User: Which surface of the target does this minibinder cover? The target is 5-carboxymethyl-2-hydroxymuconate isomerase from Neisseriales.

Target: MPHLTLEHNLDLDARSLLLELNRTLIASGHFSADDIKSRAYRADVVCIGEDADIDFVHVTLFLLSGRSTDERRALTAMLLDTLTQRLANRAGRALQMTVDAREMERALYAKAVTGPLA

Starting binder, 94 residues: SPIMSLRNLEPGTYFLSFRDLDSPFVFWAIIDIDEDSEESRKKIRKRFEEIKDEAIKAYENGEDEKVLEILENFVEENQSPKSEKKYKFKRKKR

This is the structural model for those sequences.
């Protein structure tokens, strides 16, 4: 049930990074692999303040409500660790990396499955 | 291979973690120290680097209980007794 979005303007292997982020969530002990839904979006145009030479990576984790603030801080910190370790050897341009966690209301979340695996 | 990290979340507050997909456990803790200063920041970082090698070596030798002991002792050594926010999390997996 957690959703994860990866937004960036980099030239990277996004599938490999999404798999590393999914593995981070599995290793956290909070989620099973089958429940994690992640995807990536590459921005065509980026402005950070008034500077054209800053790159970004932003990960958003959407999870059902009920976890404490400390548990959510742990999740965002683990995801940020994964980003920094994967991207540590980049040279040239400045890179800002951020992670946020957003709660989805349990009473509002709906899911359906169709097709051969339903 | 395991990931072990100490991240400064905000002045005086740290996140300690140890994790690996193949591990029977996951560990993390949020540590609030007594006083945030240049000296205290250097002290906790130095102490973390000292135990990191020991913890990874113990993990590579299959000594899971020793890894947990090292991590729990680090938290106890650094967690402020005045902090109302004494959060530790660990979970065993089969």

Expert: The site spans two helical stretches and a short loop, mixing small, hydrophobic and charged side chains. Every structure and effect described here is computed, not measured.

User: What does R7A/K93R do to the binder?

Expert: It ranks about the same as the start. It removes a positive charge from strand 1 and keeps one in a loop. Neither design is placed reliably on the target, so contacts offer no explanation.

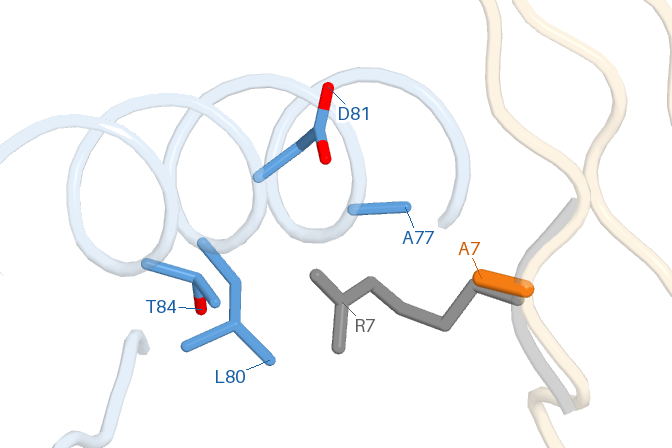
R7A near target Ala77, Leu80, Asp81 and Thr84, with the old side chain gray, the new orange and the target's residues blue. These views use one predicted model apiece and draw its polar contacts as dashes; the text counts only contacts that most of the models share.

User: And E10N/T13F/R19N?

Expert: This mutant ranks worse than the start. Strands 1 and 2 each lose a charge and strand 2 gains an aromatic ring, with the pose still uncertain.

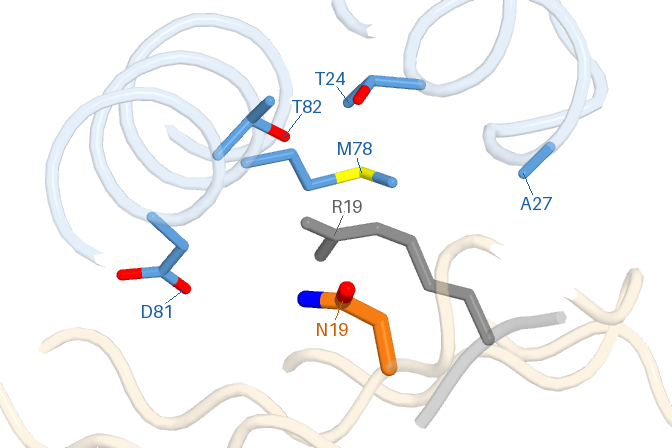
R19N near target Thr24, Ala27 and Met78.

User: What about E10V/F15S?

Expert: A weaker binder is expected. Valine replaces an acid on strand 1 and serine a ring on strand 2, and no dependable interface emerges.

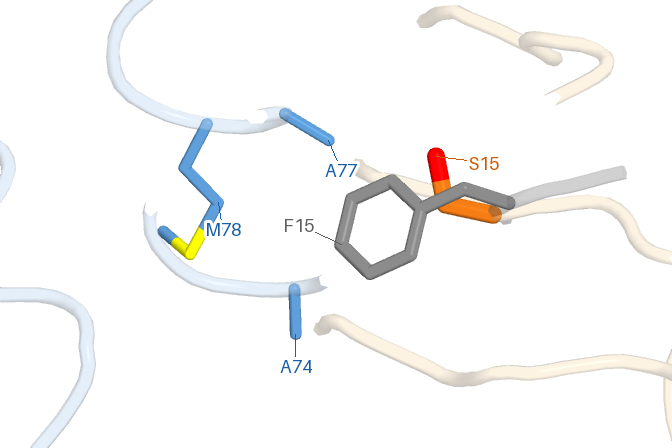
F15S near target Ala74, Ala77 and Met78.

User: I30R/F89D?

Expert: It ranks worse. Charges replace hydrophobic side chains on strands 3 and 4, which might unsettle the sheet, but there is no trustworthy pose to interpret.

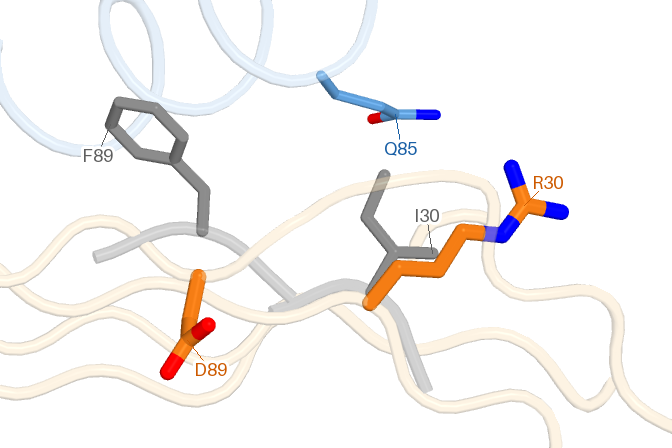
I30R/F89D with target Gln85, the old binder overlaid on the new pose.

User: How does S17D/R19A fare?

Expert: It ranks below the start. Strand 2 becomes more negative, and docking stays unresolved.

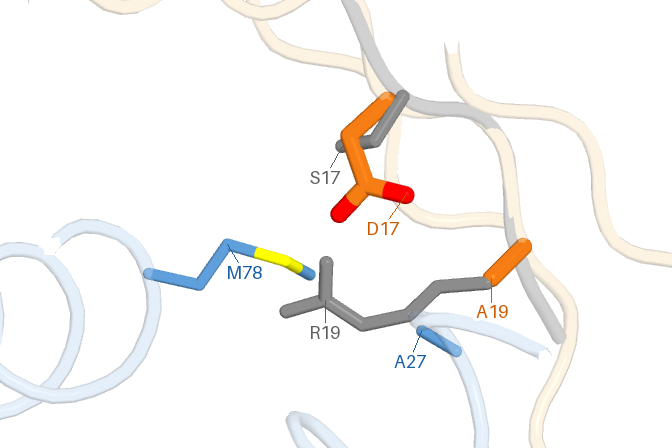
S17D/R19A with target Ala27 and Met78, the old binder overlaid on the new pose.

User: R19D/K93L?

Expert: Predicted binding is weaker. One positive charge is reversed and another removed, without settling where the binder sits.

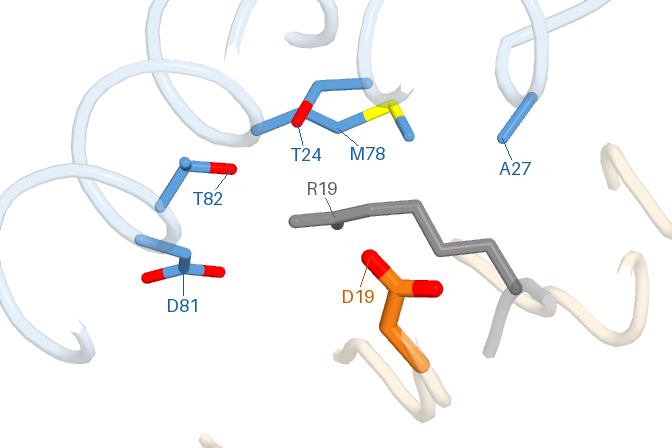
R19D near target Thr24, Met78 and Asp81.

User: And E10S/R19P?

Expert: This ranks worse, leaving the start as the running best. Proline can interrupt a strand's backbone hydrogen bonding, though the pose is too uncertain to support an explanation.

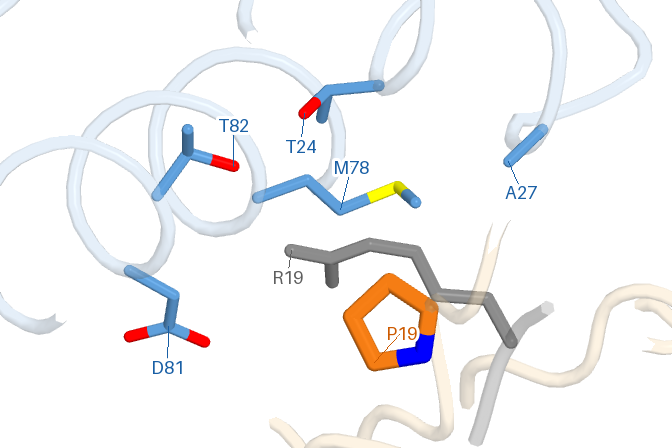
R19P near target Thr24, Ala27 and Met78.

User: What about R19M/V26N?

Expert: It ranks far better and becomes the running best. The binder now has a well-defined pose: Met19 on strand 2 packs against target Thr24 and Met78, while Asn26 on strand 3 rests on target Ala27. Flexible, nonpolar methionine plausibly suits this patch better than charged arginine or the shorter asparagine, alanine, aspartate and proline. The replacements come together, however, so neither earns sole credit.

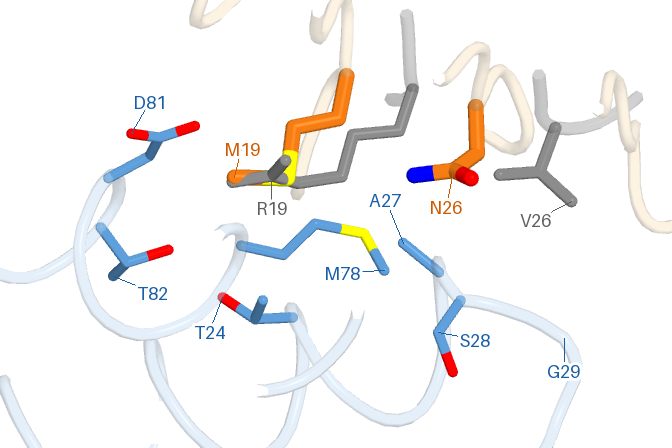
R19M/V26N near target Thr24, Ala27 and Met78.

User: From there, R7K/L9F/M19I?

Expert: The mutant ranks worse. Binder Lys7 keeps arginine's salt bridge to target Asp81 but loses its packing against Leu80. Binder Phe9 retains target Arg73 and adds Ala77. Binder Ile19 keeps target Met78 but trades Thr24 for Ala27. The shorter reach of lysine and isoleucine may outweigh the ring's added contact.

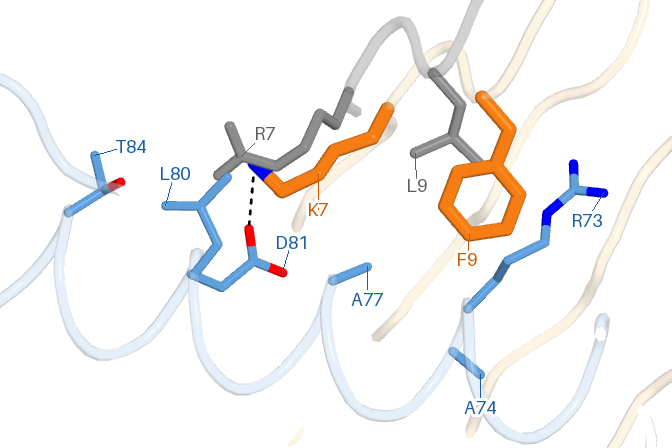
R7K/L9F near target Arg73, Ala77, Leu80 and Asp81.

User: E10Q/F15Y?

Expert: It is expected to be a far weaker binder, and the pose becomes unreliable. In the running best, Glu10 forms a salt bridge with target Arg73, and binder Phe15 lies against target Ala74, Ala77 and Met78. Glutamine removes the charge, while tyrosine brings a hydroxyl to a nonpolar patch. Either could be responsible.

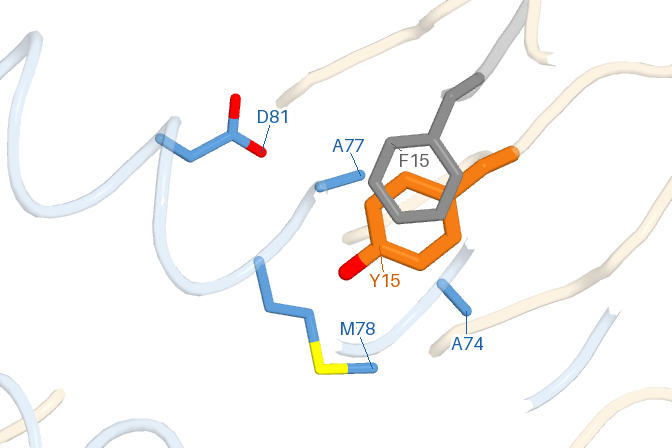
F15Y near target Ala74, Ala77 and Met78.

User: How about M19L/N26V/I30F?

Expert: It ranks worse. Binder Leu19 keeps target Met78 but exchanges Thr24 for Ala27. Binder residue 26 moves from target Ala27 to Ser28, and binder residue 30 from target Asp70 to Arg73 and Ala74. Among other shifts, binder Asp22 loses its salt bridge to target Arg23, although binder Arg7 gains a hydrogen bond to target Thr84. A defined pose survives with valine restored, suggesting that docking depends more on a sizeable hydrophobic residue at binder position 19 than on Asn26.

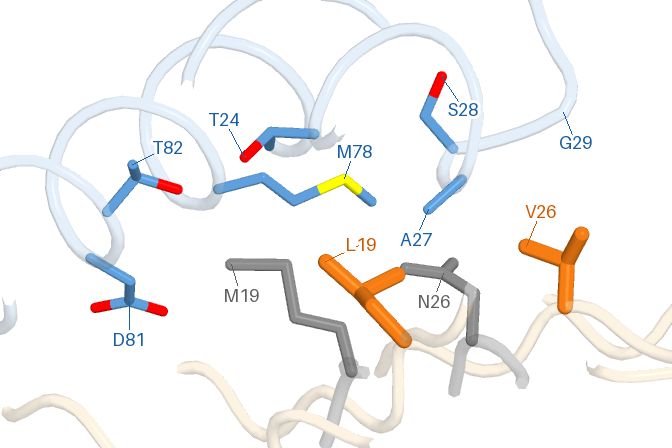
M19L/N26V near target Thr24, Ala27, Ser28 and Met78.

User: F15Y/D22I/I30T?

Expert: This ranks far worse, with no reliable placement. Isoleucine cannot make binder Asp22's salt bridge to target Arg23, and threonine shortens the side chain that meets target Asp70. Both mutants carrying Tyr15 lose the pose, which casts suspicion on its hydroxyl, but both also remove a salt bridge.

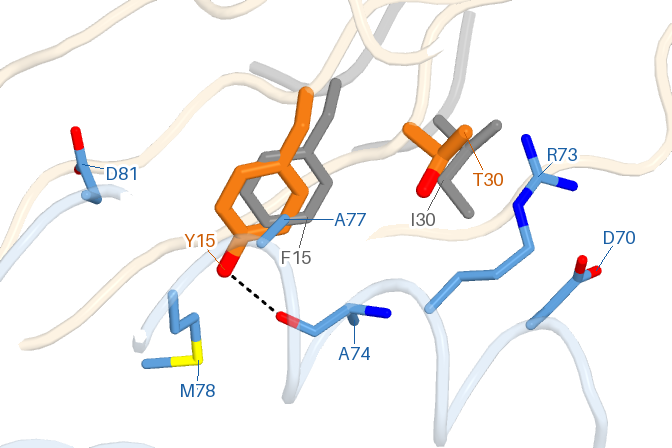
F15Y/I30T near target Asp70, Ala74, Ala77 and Met78.

User: What does P2I/P24G do?

Expert: A stronger binder is expected, and both replacements carry forward. Neither proline makes a consistent target contact. Now binder Ile2 forms a backbone hydrogen bond to target Gln85, and binder Gly24 grazes target Ala27. Binder Ile3 also gains packing against target Asp81 and Thr82, and binder Arg7 a hydrogen bond to target Thr84. Replacing proline restores a backbone NH and relaxes the geometry, perhaps letting strands 1 and 3 settle closer.

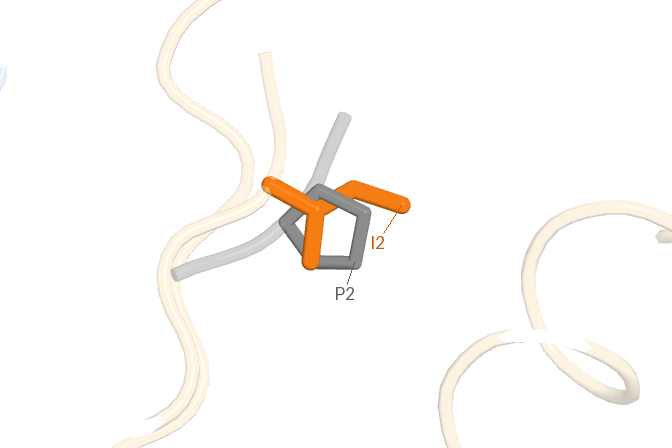
P2I, with no target residue near enough to draw.

User: And E10K/I30V?

Expert: It ranks far below the running best. Binder Glu10's salt bridge to target Arg73 disappears, as does binder Ile30's packing against target Asp70, and neither new residue holds a contact. Lysine may be repelled by the arginine, and valine may be too short.

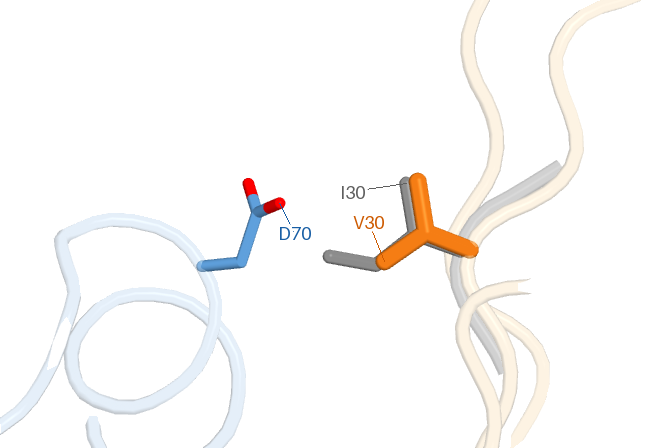
I30V near target Asp70.

User: Y14P/S83G/Y87R?

Expert: This mutant ranks better and takes over as the running best. These binder positions, in strand 2, a loop and strand 4, have no lasting target contact before or after. Binder Ser5 switches from hydrogen bonding to packing against target Asp81, but the contacts do not explain the gain.

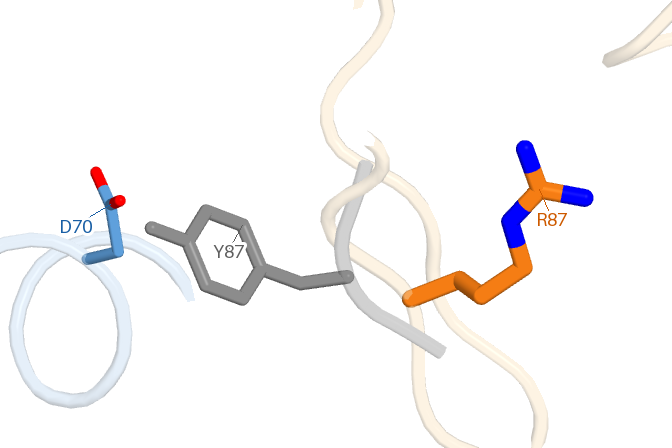
Y87R with target Asp70.

User: What about I3T/S5Y?

Expert: Much weaker binding is predicted. Binder Ile3 packs against target Asp81, Thr82 and Gln85, whereas threonine only brushes Gln85. Binder Tyr5 keeps serine's contact with target Asp81 and adds hydrogen bonds to Gln85, and binder Asn26 gains one to the backbone of target Ala27. These bonds may fail to repay the lost packing, or the bulky tyrosine may carry its own cost.

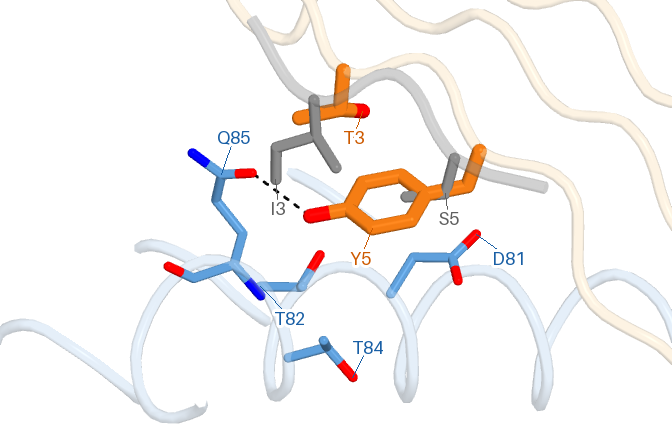
I3T/S5Y near target Asp81, Thr82, Thr84 and Gln85.

User: Which design is best overall, and what does this target want?

Expert: The best carries P2I/Y14P/R19M/P24G/V26N/S83G/Y87R and ranks far better than the start, with a confidently predicted interface.

Final binder: SIIMSLRNLEPGTPFLSFMDLDSGFNFWAIIDIDEDSEESRKKIRKRFEEIKDEAIKAYENGEDEKVLEILENFVEENQSPKGEKKRKFKRKKR

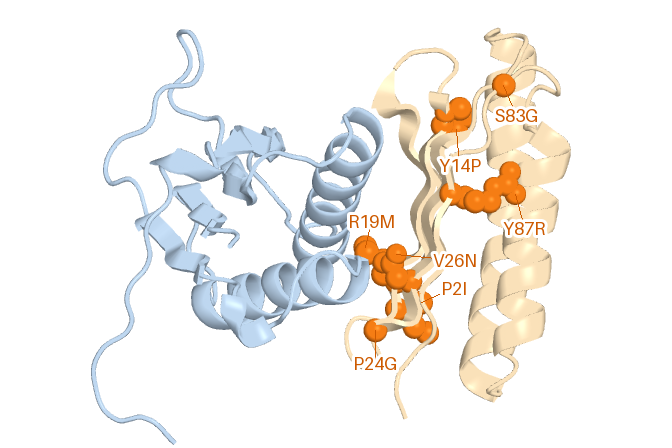
The final complex, with the target pale blue, the binder pale orange and side chains that differ from the start as orange spheres.

The predictions favor a sheet with a hydrophobic center over target Met78. Binder Met19, Phe15 and Trp28 supply it, also covering target Thr24, Ala74 and Ala77. Further out, they favor the binder's Ile3 against target Asp81, Thr82 and Gln85, and its Ile30 against target Asp70. Binder Leu21 and Asn26 meet the other helix.

Around this center, the favored design pairs opposite charges: binder Arg7 with target Asp81, binder Glu10 with target Arg73, binder Asp22 with target Arg23, and binder Lys86 with target Asp70. The roles of the binder's Leu21, Trp28 and Lys86 rest on modelled contacts alone.

Because every mutant combines replacements, single-position lessons remain inferences. In the binder, the predictions disfavor charged or small residues at 19, a hydroxyl on the ring at 15, smaller side chains at 3 or 30, and losing the acids at 10 or 22.